# An antibody Fv against a Rhodobacterales DUF2155 protein

The target is a DUF2155 domain-containing protein from Rhodobacterales. All structures and outcomes here are predictions from a structural model, plausible but not checked by experiment.

Target sequence: MMWRAAAVMGLACFAFPLGAQEQAEIGTGAVLRWLDRTAGETGDVEVSNASAVAIGKLRVELGECRYPAGNPSGDAFAFLTVHPEEGARPIYSGWMIASSPALNPLEHPRYDIWVLRCTTG

Starting antibody: VH: EVQLVESGGGVVQPGRSLRLSCAASGFTFSSYTMHWVRQAPGKGLEWVAVIWSLGSSKYYADSVKGRFTISRDNSKSTLYLQMNNLRAEDTAVYYCAREGDFLVSASGQVPMVLAYWGQGTLVTVSS VL: QSVLTQPPSVSAAPGQKVTISCSGSSSNIGKFGVSWYQQLPGTAPKLLIYDNNQRPSGIPDRFSGSKSGTSATLGITGLQTGDEADYYCGTQDITYPHWVFGGGTKLTVL

The two are predicted to dock like this:
């Protein structure tokens, strides 16, 4: 009776789990995209962890940016704190997710802000 | 096992300073956001401060801003709370807490939870 | 006083069911996942429920959580005398610094 090569080709046609992130690593900062709906302008800005940038009058602070382990271009998770102007109390404080921009959006009458990716140095 | 052990509590007079420590073990300390939470005798929980994994990003409750400083030494797996200009209302048990694992579900949620807590250290501010 | 409002106390007999409410707003419970913490007498708080309805390993399924709109609820069935504790809800708030708790609810098992 011949041994079947089919046992050697015992198919590893598995679908990997989808939509799950098992671990995240900490980047050095984030790239944010902004839209000024009143002026019709957009741009990208880089912010380091524990730093802030201005977008119009807004002060946008980054706590830290994390990304899927071993895959810094796969997604990005940035903790942002947004102040309506320098010295004001925050109007936003939470995680933004690059792959799910509608989940926790900044709700502002003039500006939209997104996370595009983490920087990794 | 995740373990968090606070120390440095004691009795101090108003206007004095005290430094709390939280020794961490059983996990990679540098990967986790850490918090201080306090509880006045017979009262509820009050969040005090947070420090992100790399130690540079920090936030404080309004009641302690300008007087307290959270810090960490990732090489020693230790969280700190420097408490200056102490007041009677700062009397409390102080807990260090670690956030949960950073997990992103299929729904895209990042849960912010205080998953592990130390036993606490008592600070009494009285004249 | 607390950003999140809980009843100060609830009570029920062993074997019965109790619910503990946590009322917030669109800036906290309406946007973010709610966690619940159990504090047994003389001990540190312990995570009981996270992300509205998820149980950490080791928490029995007689503890449950839910959220509707700007309110969250902790449910406890099959009450035991060992469940006598203080219970706190907590979540993030988009307009306050980073974390808020409810005022706590004392559960008495009679």
């Amino acid at each position: 009776m011949m041994w079947r090569a089919a046992a050697v080709m015992g198919l590893a046609c598995f679908a990997f789990p989808l939509g799950a992130q098992e671990q995240a690593e900490i980047g050095t900062g984030a790239v944010l995209r902004w839209l000024d709906r009143t002026a019709g302008e957009t741009g990208d800005v880089e912010v380091s962890n524990a730093s802030a940038v201005a977008i119009g009058k807004l002060r946008v602070e980054l706590g830290e940016c994390r990304y899927p382990a071993g895959n810094p271009s796969g997604d990005a998770f940035a903790f942002l704190t947004v102040h309506p102007e320098e010295g004001a109390r925050p109007i936003y404080s939470g995680w933004m997710i690059a792959s799910s921009p509608a989940l926790n959006p900044l709700e502002h009458p003039r500006y939209d802000i997104w996370v595009l990716r983490c920087t990794t140095g | 096992e995740v373990q968090l052990v606070e120390s440095g509590g004691g009795v101090v007079q108003p206007g004095r300073s005290l430094r709390l420590s939280c020794a961490a073990s059983g996990f990679t300390f540098s990967s986790y956001t850490m918090h201080w939470v306090r509880q006045a005798p017979g009262k509820g929980l009050e969040w005090v401060a947070v420090i992100w994994s790399l130690g540079s990003s920090k936030y404080y409750a309004d009641s302690v801003k300008g007087r307290f400083t959270i810090s960490r030494d990732n090489s020693k797996s230790t969280l700190y709370l420097q408490m200056n200009n102490l007041r009677a209302e700062d009397t409390a048990v102080y807990y260090c807490a670690r956030e949960g694992d950073f997990l992103v579900s299929a729904s895209g949620q990042v849960p912010m939870v205080l998953a592990y807590w130390g036993q606490g250290t008592l600070v009494t501010v009285s004249s | 006083q607390s950003v999140l409002t809980q009843p100060p106390s609830v009570s029920a007999a062993p074997g019965q069911k109790v619910t503990i409410s946590c009322s917030g707003s669109s800036s906290n419970i309406g946007k973010f996942g709610v966690s619940w913490y159990q504090q047994l007498p003389g001990t540190a708080p312990k995570l009981l429920i996270y992300d509205n309805n998820q149980r950490p390993s080791g928490i029995p399924d007689r503890f449950s959580g839910s959220k509707s709109g700007t309110s969250a609820t902790l449910g406890i069935t099959g009450l035991q005398t060992g469940d006598e504790a203080d219970y706190y809800c907590g979540t993030q708030d988009i307009t306050y610094p980073h974390w808020v708790f409810g005022g706590g609810t004392k559960l008495t098992v009679l």

Residues are numbered sequentially along each chain, not by an antibody scheme. HC and LC mark the antibody's heavy and light chains.

The starting design sits mainly on the target's strands. HC W52, F102, V104, V110 and M112 cover a face that includes target F77, F79 and W95, while HC S53 hydrogen-bonds to target E64 and R66. From the light chain, LC Q92 and I94 hydrogen-bond to the backbone of target S93.

Each variant is compared with the template, the best design up to that point.

## The CDR-H3 loop

The first swap is HC V104R, replacing a valine that packs against target F77. Computed binding goes up, and this variant becomes the template. The pose shifts, and the arginine keeps F77 while adding packing on target I97, a salt bridge to D75 and hydrogen bonds to S99 and S100. HC Q109 also gains a hydrogen bond to target N104. Arginine probably suits this spot because its long stem lies on hydrophobic residues while its tip reaches polar ones.

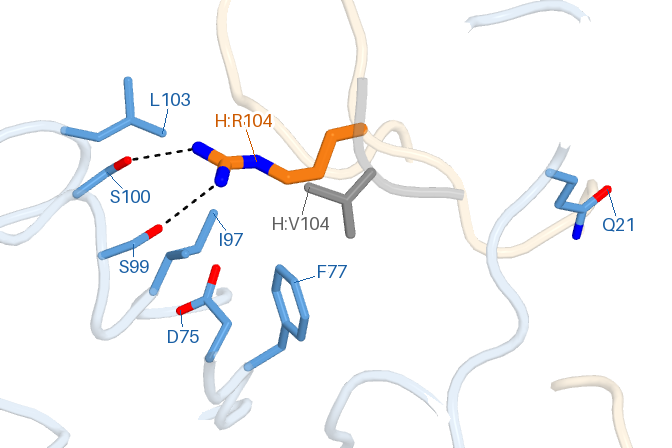
HC V104R near target D75, F77, I97, S99 and S100, with the old side chain gray, the new one orange and the target's residues blue. Here and below, any dashes link polar atoms that lie close in one sampled model; some don't hold up in repeat predictions, and the text doesn't count them.

HC G108R puts the same side chain where glycine only grazes target I97 and L103. The variant is a much poorer predicted binder and is dropped. The arginine does hydrogen-bond to target S99, but HC S53 loses its bond to target R66. The contacts hardly explain so large a fall; the loop may need glycine's small size or backbone freedom.

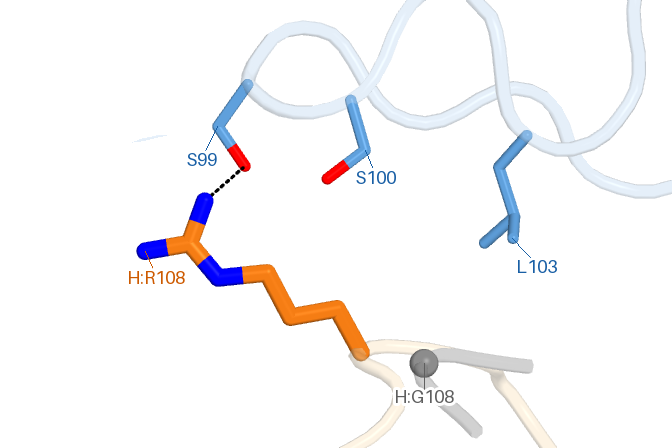
HC G108R with target S99, S100 and L103.

## CDR-L3 and the target's charged strand

The next variant combines HC T33Q and LC T95E. The HC threonine has no steady target contact, and the LC one brushes target P90 and I91. The pair outperforms the template in silico, so both swaps are carried forward. LC E95 forms a salt bridge with target R89, while HC Q33 only skims target R66 and W95. HC E99 also gains a salt bridge to R66, though HC S57 and Y59 lose contacts. Charge pairing is a plausible reason, but neither swap is tested alone.

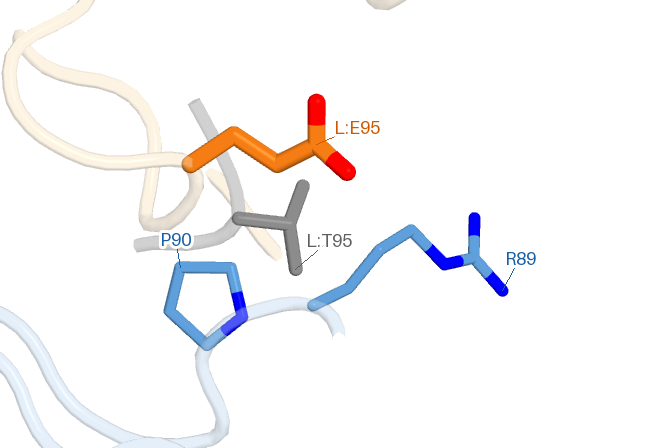
LC T95E with target R89 and P90, the old binder laid onto the new pose.

LC I94S replaces an isoleucine resting on target I91 and Y92. Computed binding goes down, and the template stays. Serine makes only glancing contact with target P90, Y92 and S93, probably because it is too small and polar to cover this hydrophobic patch.

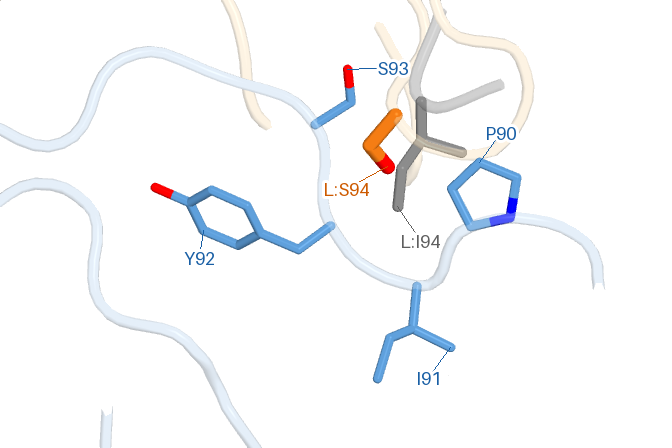
LC I94S with target P90, I91, Y92 and S93.

HC S53D changes a serine that hydrogen-bonds to target E64 and R66. The swap is predicted to be very damaging and is not kept. Aspartate forms a salt bridge with R66 and packs on target I26, but it also places a negative charge beside E64. Repulsion and the lost hydrogen bonds likely outweigh the new bridge, whereas a neutral hydroxyl can serve both neighbours.

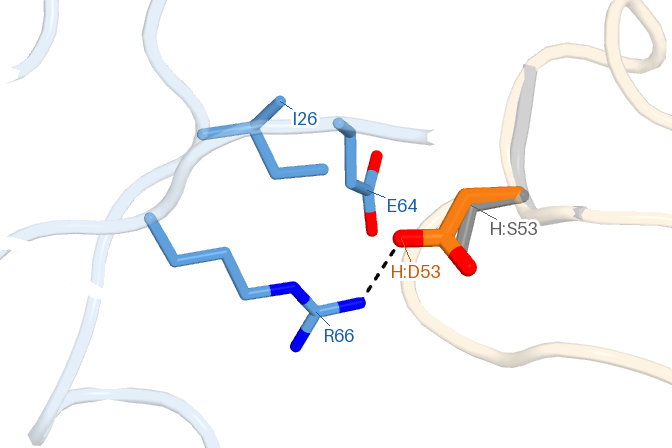
HC S53D with target I26, E64 and R66, the old binder laid onto the new pose.

## Around CDR-H3 and CDR-H1

HC M112V shortens a side chain that lies against target F79 and W95. The change is predicted to be tolerated, with no clear gain, so methionine stays. Valine just reaches W95, and LC E95 picks up packing on target P90. The methionine's full reach appears dispensable.

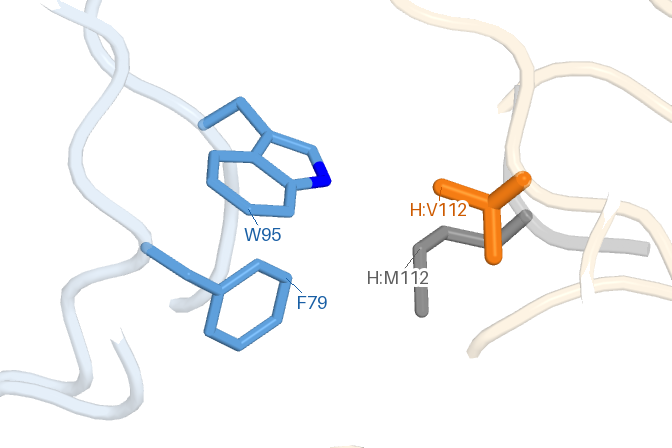
HC M112V with target F79 and W95.

HC L103R and HC G108Y come together. The leucine packs on target E22, and the glycine lies lightly against target I97 and L103. This variant underperforms badly in silico and is set aside. HC R103 packs on target G19 and Q21, and HC Y108 on target L103, but HC R104 loses its hold on target F77, I97 and S100. The new bulk may distort the loop, though the blame cannot be divided between the swaps.

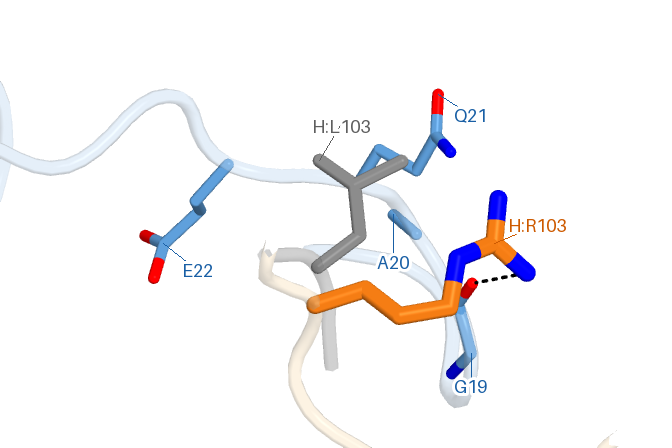
HC L103R with target G19, A20, Q21 and E22.

Another pair, HC G108E and HC Q109T, alters that same glycine and a glutamine that packs on target L103 and hydrogen-bonds to N104. Together they are predicted to destabilize the complex greatly, and neither is kept. Glutamate scarcely meets target L103, and threonine has no steady contact. Losing the glutamine's reach may matter, but every variant lacking HC G108 fares far worse, so the glycine is also a suspect.

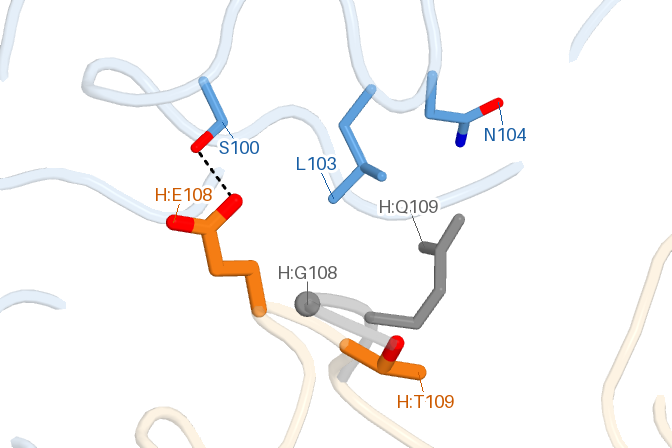
HC G108E and HC Q109T with target S100, L103 and N104.

In CDR-H1, HC S30R replaces a serine that only grazes target I26. Computed binding is essentially unchanged, as is the template. Arginine does no more than graze I26 either, suggesting that this position is too peripheral to matter much.

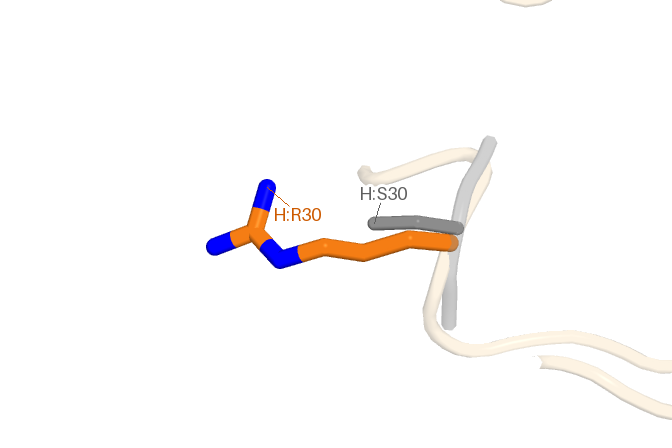
HC S30R, with no target residue close enough to be drawn.

HC L103N revisits the leucine on target E22, this time alone. The variant is neither a better nor a poorer predicted binder, so leucine remains. Asparagine makes no steady contact, and HC S53 loses a hydrogen bond to target E64. The packing on E22 seems to contribute little.

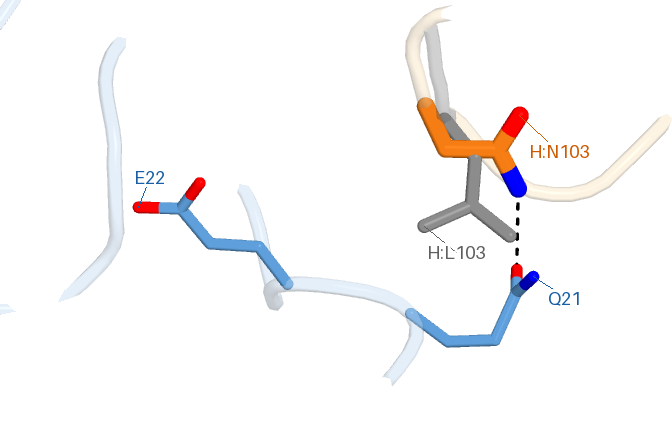
HC L103N with target Q21 and E22.

## The aromatic face and the strand at target S93

HC W52S replaces a tryptophan spanning target G63, E64, F79 and W95. Computed binding goes down sharply, and the swap is discarded. No reliable pose emerges, so new contacts cannot be read. The broad ring probably fills the space over G63, which has no side chain, while meeting the target's aromatics, and serine could do neither.

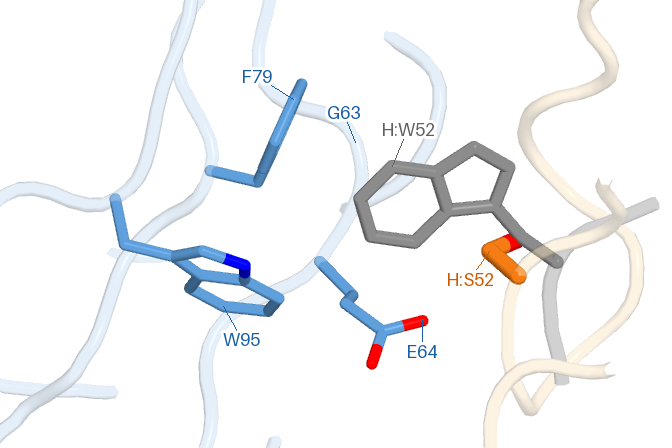
HC W52S with target G63, E64, F79 and W95.

LC I94Q tries a longer polar residue in place of the isoleucine on target I91 and Y92. The result is a poorer predicted binder, and isoleucine stays. Glutamine packs on Y92 and makes a backbone hydrogen bond with target S93, but it loses I91, and LC Q92 loses its bond to S93. Like serine, it gives up the packing on I91, which suggests that hydrophobic bulk matters here.

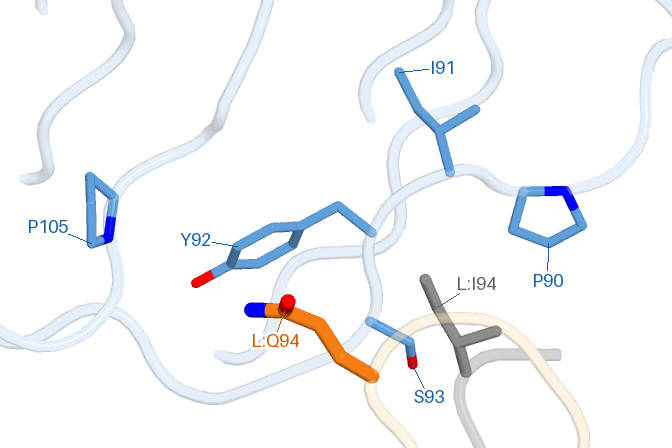
LC I94Q with target P90, I91, Y92, S93 and P105.

HC L103H is paired with HC R104N. The leucine touches target E22, and the arginine engages target D75, F77, I97, S99 and S100. The combination is predicted to be highly damaging and is dropped. The model cannot place this variant with confidence. Since HC L103 tolerates asparagine, losing the arginine is the likelier cause, although histidine is not tested alone.

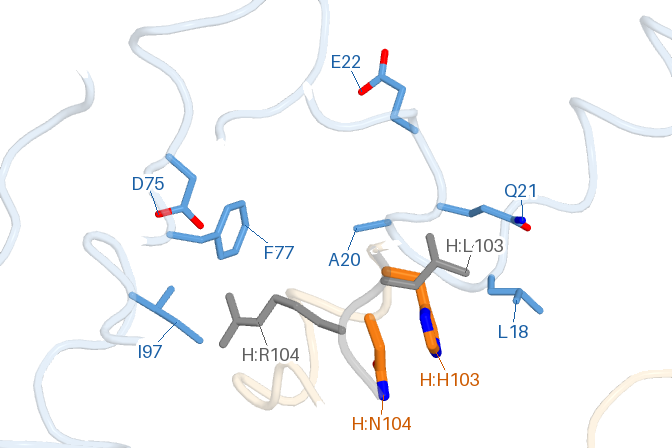
HC L103H and HC R104N with target Q21, E22, D75, F77 and I97.

LC F32Y adds a hydroxyl to a CDR-L1 ring that packs on target S93. The swap is predicted to be advantageous and joins the template. Tyrosine hydrogen-bonds to the backbone of S93, while HC L54 loses its packing on target I26. The hydroxyl likely satisfies an exposed backbone group, which phenylalanine cannot do.

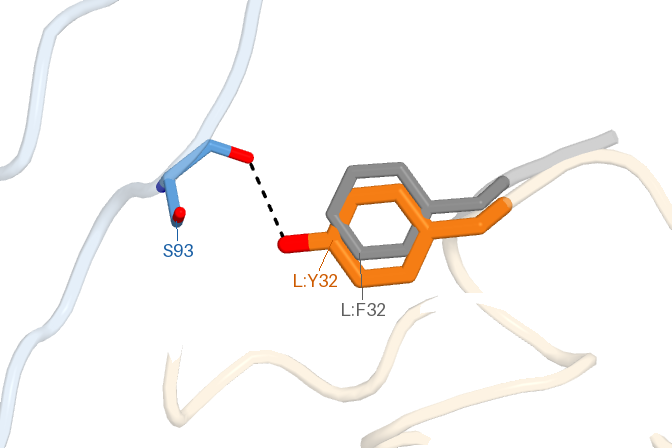
LC F32Y with target S93.

HC R104T and HC V110F change the arginine on target F77, I97, S99 and S100 and a valine on target F77 and W95. Computed binding goes down steeply, and the template stands. Phenylalanine packs on the same rings as valine, while threonine merely brushes target Q21, and HC Q109 stops packing on target L103. The arginine's lost contacts offer the simplest explanation, though crowding by phenylalanine may contribute.

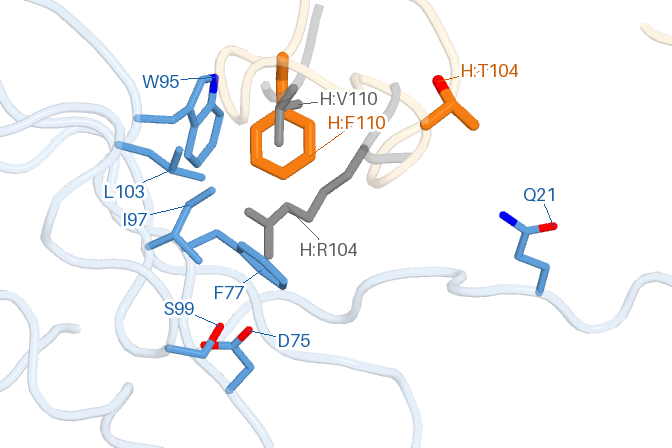
HC R104T and HC V110F with target Q21, D75, F77, W95, I97, S99 and L103.

## What this target wants from a binder

The best design carries HC T33Q, HC V104R, LC F32Y and LC T95E. It is a far better predicted binder than the start, and its interface is modelled with confidence.

Final antibody: VH: EVQLVESGGGVVQPGRSLRLSCAASGFTFSSYQMHWVRQAPGKGLEWVAVIWSLGSSKYYADSVKGRFTISRDNSKSTLYLQMNNLRAEDTAVYYCAREGDFLRSASGQVPMVLAYWGQGTLVTVSS VL: QSVLTQPPSVSAAPGQKVTISCSGSSSNIGKYGVSWYQQLPGTAPKLLIYDNNQRPSGIPDRFSGSKSGTSATLGITGLQTGDEADYYCGTQDIEYPHWVFGGGTKLTVL

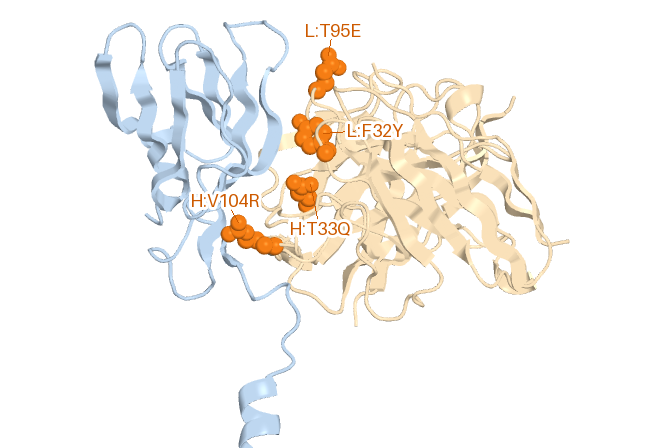
The whole final complex, with the target pale blue, the binder pale orange and the side chains that differ from the start as orange spheres.

The predictions favor hydrophobic cover over target F77, F79 and W95, with a large aromatic at HC 52. HC F102 and V110 share this face, though neither is varied alone. At HC 104 they favor arginine, which packs on target F77 and I97 and bonds to S99 and S100; its salt bridge to D75 is absent from the final model.

Along the target's strand from I91 to S93, they favor a hydrophobic residue at LC 94 and a hydrogen-bonding tyrosine at LC 32. Acidic residues at LC 95 and HC 99 complement target R89 and R66, although their separate contributions are unknown.

The predictions argue against an acid at HC 53 beside target E64, polar residues at LC 94, shrinking HC W52 or R104, and replacing HC G108. HC 30, 103 and 112 each accept a swap without predicted gain, so they appear to carry less of the interface.